Client: One arginine stands out at this site, on a strand of my target, a DUF2147 domain-containing protein from Acinetobacter. It lies close to an arginine of my minibinder, despite their like charges.

Target: MKSMGIIFVYIVLSNLFISKTWAQDITGMWKTIDDKSGYARAKVNIYKINDGSYEGKIEEVYPLPGHATAFTDKCFRCKGELQDAPLKGMKILYGFKKNPNKVYEYSDGHIIDPMSGNVYKGRIKTNASVTRMNLRGYMGTSALGRTQVWMKVD

Starting binder: EEDDDDDDDDDDFDDLSEEQRKIKRKYRKQYQKEVTQLWKKYKKLIKQAEKNGASDKEIKKLYMQYYEKRGQLWMDAVIKYDKELEKLEAESQ

Modelled complex:
Amino acid sequence: MKSMGIIFVYIVLSNLFISKTWAQDITGMWKTIDDKSGYARAKVNIYKINDGSYEGKIEEVYPLPGHATAFTDKCFRCKGELQDAPLKGMKILYGFKKNPNKVYEYSDGHIIDPMSGNVYKGRIKTNASVTRMNLRGYMGTSALGRTQVWMKVD
Amino acid sequence: EEDDDDDDDDDDFDDLSEEQRKIKRKYRKQYQKEVTQLWKKYKKLIKQAEKNGASDKEIKKLYMQYYEKRGQLWMDAVIKYDKELEKLEAESQ
């Protein structure tokens, strides 16, 4: 006669050890920081799309310090279809792909600076907790990069 | 901020020579210095305008001027850097 009594315990215990997965990538809400003034300029929602790339849209434009409104709500310097487009809802970050060989790095994307209308090829590096990111932008084929820091909201 | 230009380099452009990397660091530092001076100027202008009771429209105009000029400084830095690299490459021929 076969002994048959132990299988129940393993099923229950395996369910109890399913750990909660923290968001481990750049998806979510970020605030952009002006490196010279220290002012937060915008809140950007980063999300992943069906082809596996990352995009970011402006959710909010922060007021000037001590004022009720931002200094602009439109991209007056943008070109083409984006000329005079509202900042709220504008896609300013797109085409970023997680680097399969370098943890915390994303590349091959583009960043629009809505103040100048300039479009940059971008690279992103985050800290280990994914609470800060350095965005470096390059124009044309130049290796001279310009860096911004974004901070995770909440 | 620890990603300051002095120690930060983008190793993803690894085919640059050490001389080319030195030129890159030179123009990145020059840009940062120029933007710092530009912000110091505009911060003072904005504070004086606020003290003098300037309208929100006037204050917004000063901020817009600052960001326009900052964008021009970046474009100038890219142009100067690219030209110096071209000169370096021509001299090595």

Consultant: That is target R146, beside binder R70. The binder's second and third helices lie across target loops and strands, with an acidic loop alongside. All structures and outcomes here are computed, with no lab measurement behind them. Each candidate is compared with the reference, the best design so far.

Client: Would the third-helix swaps D56→Q, M64→I and R70→E hurt how the binder sticks?

Consultant: Yes, they are predicted to hurt, and the pose becomes uncertain. R70 forms salt bridges with target D34 and D35, which glutamate would probably repel. But D56's hydrogen bond to target H67 and M64's packing on target F71 and T72 are also at stake.

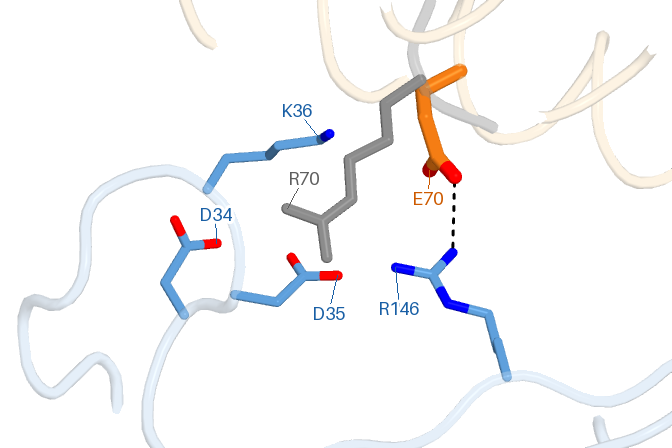
R70→E beside target D34, D35 and R146, with the old side chain gray, the new one orange and target residues blue. In every panel, a dashed line is a polar contact in that particular model; the discussion ignores those that don't recur across predictions.

Client: With E1→R at the terminus, D8→I in the first helix and Y31→F in the second, should we expect improvement?

Consultant: No, expect a decline, with no reliable placement. E1 and D8 have no steady target contact and Y31 only grazes target R146, so the contacts don't explain it.

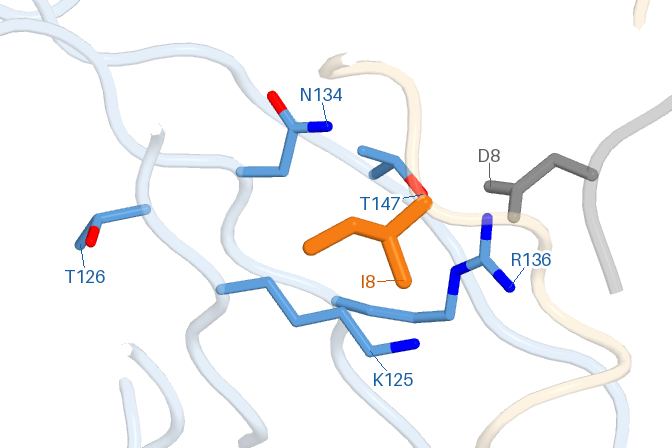
D8→I, laid onto the earlier design's pose, near target K125, N134 and R136.

Client: Does a candidate with E50→N and W74→E retain, exceed or fall short of the reference's binding?

Consultant: It is predicted to fall short, and its pose is unclear. Third-helix W74 rests against target Y120, L144, G145 and R146, a surface that a smaller, charged glutamate probably covers poorly. Second-helix E50's hydrogen bond to target H67 may also suffer.

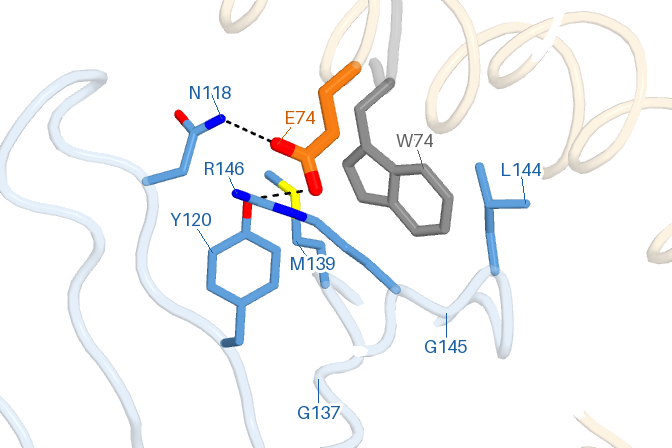
W74→E among target Y120, L144, G145 and R146.

Client: Evaluate I59→D, Y67→W and R70→H in the third helix: better, worse or equivalent?

Consultant: A worse binder, as modelled, with no dependable pose. I59 packs against target H67, and Y67 hydrogen-bonds to target D34 and R41. Tryptophan lacks tyrosine's hydroxyl, and mostly neutral histidine is unlikely to keep R70's salt bridges. Any of these could matter.

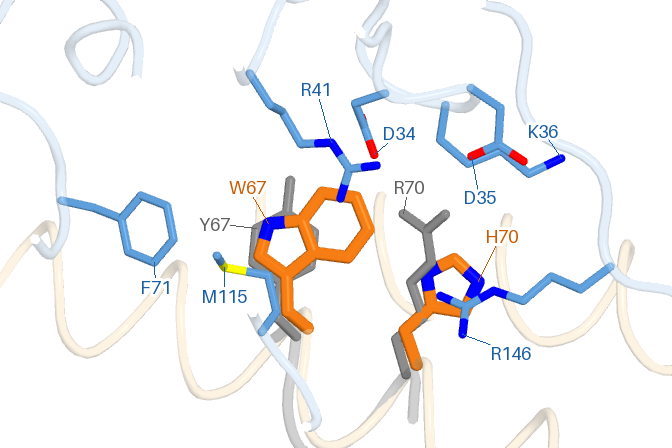
Y67→W and R70→H near target D34, D35, R41 and F71.

Client: Would you expect D10→G and Y67→L to loosen the hold?

Consultant: Yes, it is expected to loosen, and the arrangement is uncertain. Leucine cannot make Y67's hydrogen bonds or offer its ring to target F71 and M115. Glycine also removes the loop side chain lying against target R136.

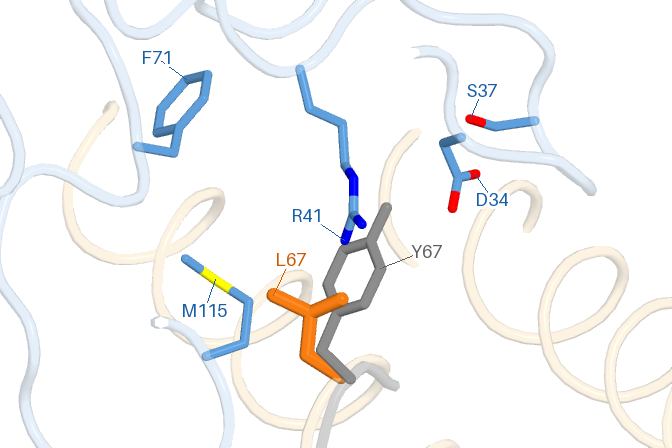
Y67→L near target D34, R41, F71 and M115.

Client: Do K60→F and G71→E in the third helix weaken or strengthen binding?

Consultant: They strengthen predicted binding greatly, and this becomes the reference. K60 hydrogen-bonds to target T69 and the A70 backbone; phenylalanine gives that up and packs on target F71 and T72. G71 has no steady contact, whereas E71 forms a salt bridge with target R146 and hydrogen bonds to target N118 and Y120, despite acidic D113 nearby. Both look well matched, but their contributions cannot be separated.

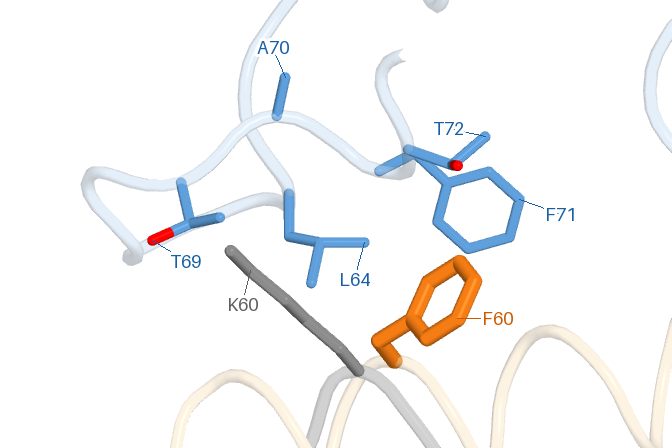
K60→F beside target T69, A70, F71 and T72.

Client: Would E50→I and E68→L hurt?

Consultant: No, likely no real effect, so the reference stays. I50 packs on target H67 instead of hydrogen-bonding to it. Third-helix L68 loses the salt bridge to target R77 but still lies against it and reaches target S116. Packing may offset the lost polar contacts.

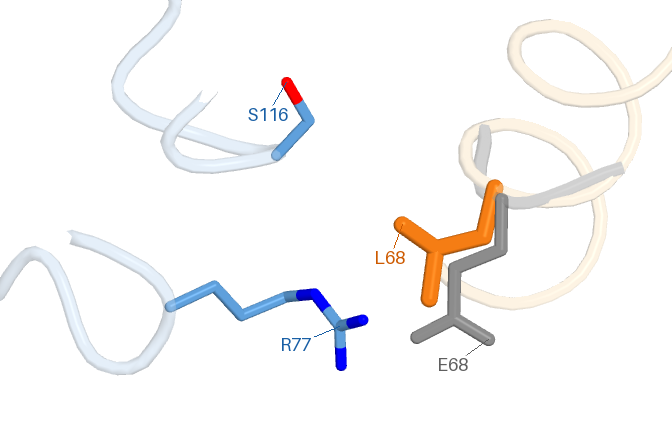
E68→L beside target R77 and S116.

Client: Should we expect improvement from V35→A, D56→F and Y63→F?

Consultant: No, expect no meaningful change. Second-helix A35 mostly loses contact with target K36. F56 trades hydrogen bonds to target H67 and T69 for broader packing over that loop, while third-helix F63 shifts from target L64 to Y39, F71 and M115. Gains and losses may cancel.

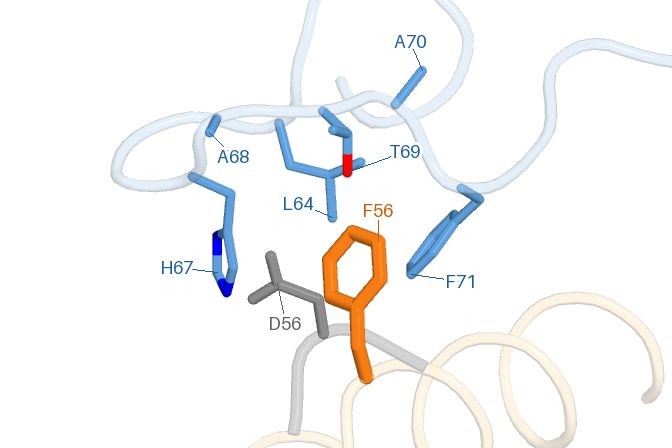
D56→F near target L64, H67, A70 and F71.

Client: How does L16→K, E71→D and W74→L compare with the reference?

Consultant: It falls far short in the predictions, with no trustworthy pose. Loop residue L16 only brushes target A143. Aspartate shortens E71's reach, and leucine probably cannot cover W74's footprint, which includes target Y120, G137, Y138 and M139.

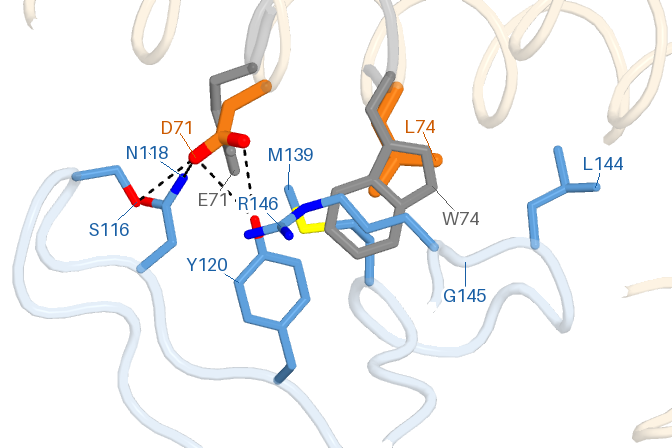
E71→D and W74→L near target N118, Y120, M139 and R146.

Client: And L16→I, R70→Y and E71→D: better, worse or equivalent?

Consultant: Equivalent, as computed. I16 settles against target A143. Y70 replaces the salt bridges with a hydrogen bond to target D35 and packing on R146. D71 loses the hydrogen bonds to target N118 and Y120 but keeps the R146 salt bridge. Since aspartate is tolerated here, suspicion for the previous decline shifts toward W74→L.

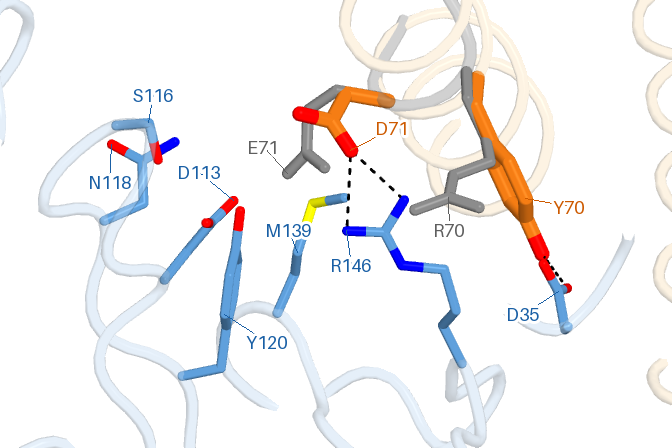
E71→D and R70→Y near target D35, N118, Y120 and R146.

Client: Would D7→W, L16→Y and F60→Y loosen the hold?

Consultant: No, the modelled hold is about unchanged. First-helix D7 has no steady contact, while W7 lies across target R123, K125, N134 and R136. Y16 meets target A143, and Y60 keeps the packing on target F71 and T72. Losses elsewhere, including R70's salt bridge to target D35, may offset the added surface.

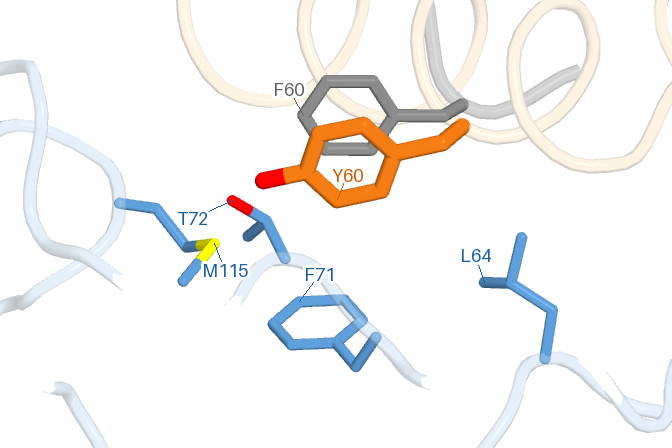
F60→Y beside target F71 and T72.

Client: Do W74→L, M75→K and Y81→Q, all in the third helix, weaken or strengthen binding?

Consultant: They weaken predicted binding sharply and leave the pose unresolved. Besides shrinking W74, they put a charge where M75 meets target M139 and remove the ring lying on target A143 and L144. This largely nonpolar patch seems to need hydrophobic cover.

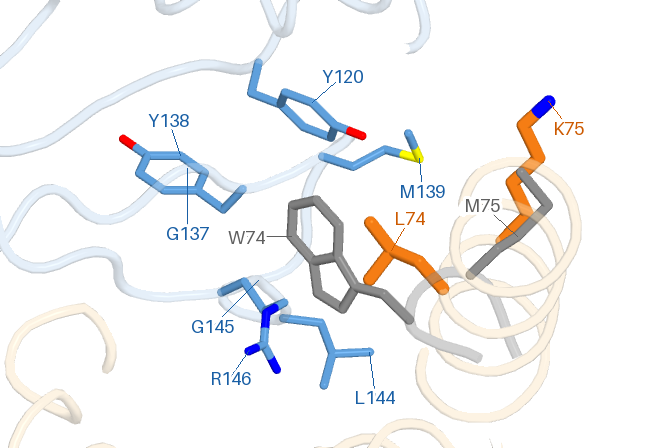
W74→L and M75→K near target Y120, M139 and L144.

Client: Would V35→L and E50→D hurt?

Consultant: No, the predicted effect is negligible. Leucine packs against target K36 as valine does, and aspartate keeps the hydrogen bond to target H67. Both preserve the original chemistry.

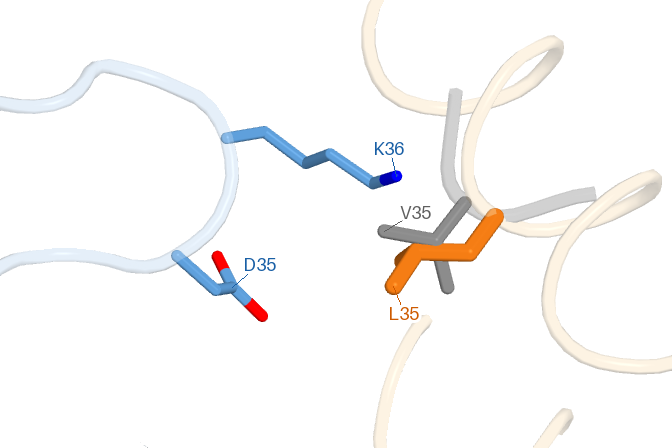
V35→L beside target D35 and K36.

Client: If we introduce R28→Q and W39→N in the second helix, should the binder improve?

Consultant: No, a decline is expected. Q28 packs on target L144, which R28 only skims. N39 keeps W39's contact with target K36 but loses S37, and binder Q32 and T36 lose their hydrogen bonds to K36. The large ring may help seat this helix against that loop.

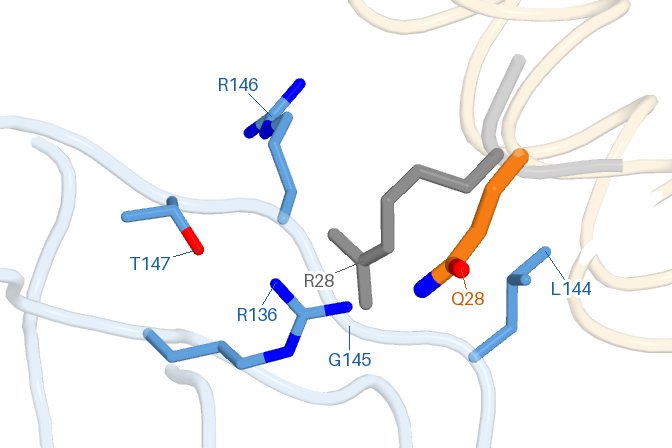
R28→Q near target R136, L144 and G145.

Client: Does R28→T, D56→T and Y81→L retain, exceed or fall short of the reference?

Consultant: It is predicted to fall short. T28 scarcely reaches target L144. T56 keeps the hydrogen bond to target H67 but loses the one to T69, and L81 keeps target L144 but loses A143. Thinner contact at several places may add up.

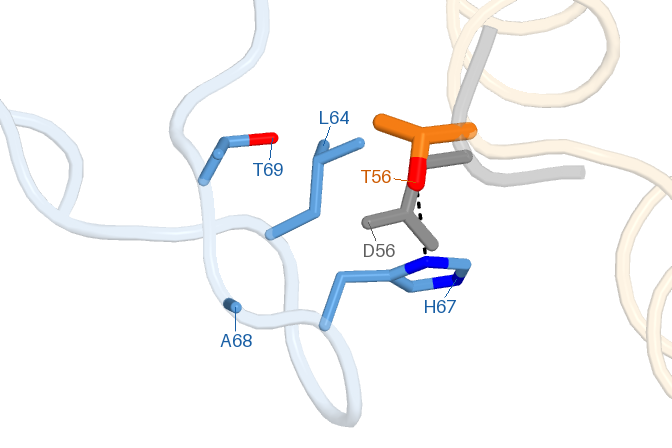
D56→T near target H67 and T69.

Client: Evaluate D9→F, K24→P and E68→L.

Consultant: A better binder by prediction, and the new reference. In the acidic loop, F9 gives up a salt bridge to target R136 and spreads over R123, K125, N134 and R136, whose long basic side chains can support a ring. Binder D11 and D12 gain salt bridges to target K125 and R136, respectively. Second-helix P24 largely loses K24's packing on target A143 and L144, and L68 again meets target R77 and S116. F9 is a plausible contributor, though it is not tested alone.

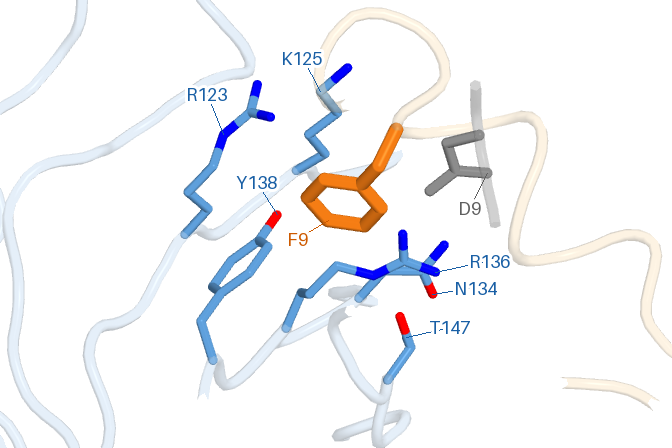
D9→F near target R123, K125, N134 and R136.

Client: Would D12→L and A54→K loosen the hold?

Consultant: Yes, the predicted hold is far looser. D12 forms salt bridges with target R123 and R136 and a hydrogen bond with Y138. Leucine loses these, merely packing on target R136, S142 and A143. Position 54, in a binder loop, has no steady contact either way, so the lost acid is the likelier cause.

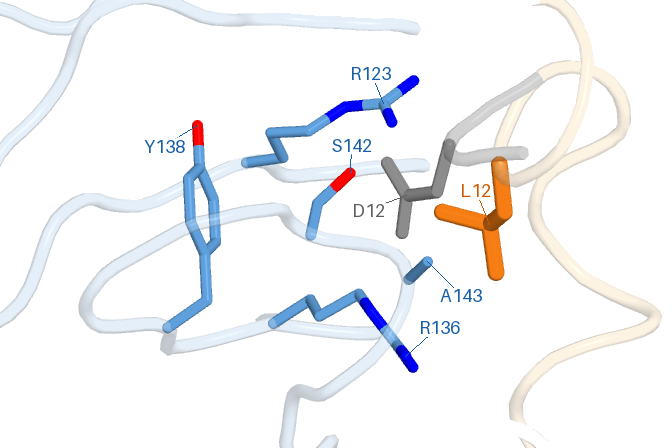
D12→L near target R123, R136, Y138 and A143.

Client: Which design is best overall?

Consultant: The one carrying K60→F and G71→E, then D9→F, K24→P and E68→L. Its predicted binding is far better than the start's, and its interface is confidently modelled.

Final binder: EEDDDDDDFDDDFDDLSEEQRKIPRKYRKQYQKEVTQLWKKYKKLIKQAEKNGASDKEIFKLYMQYYLKREQLWMDAVIKYDKELEKLEAESQ

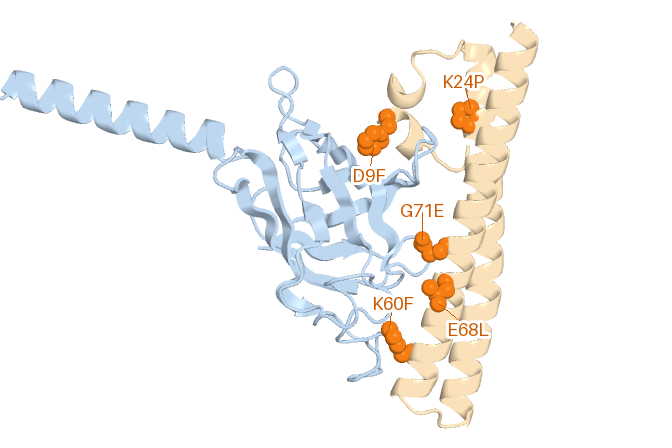
The whole final complex, with the target pale blue, the binder pale orange and side chains that differ from the start as orange spheres.

Client: So what does this target want from a binder?

Consultant: The predictions favor a third helix that mixes aromatic packing with well-placed charge. That means a ring at binder position 60, phenylalanine or tyrosine, against target F71 and T72, an acid at 71 facing target R146, and tryptophan at 74 over target M139, L144 and G145. They also favor keeping Y67, hydrophobic M75 and Y81, and W39 against target K36. Position 70 suits arginine beside target D34 and D35, with tyrosine tolerated.

At the target's basic strands, they favor a ring at binder position 9 together with an acid at 12. Positions 35, 50 and 68 appear more forgiving. Avoid replacing W74 or Y67, removing the charge at 12, or putting an acid at 70: every such candidate is predicted to bind less well. Because the swaps come in groups, each of these preferences remains an inference.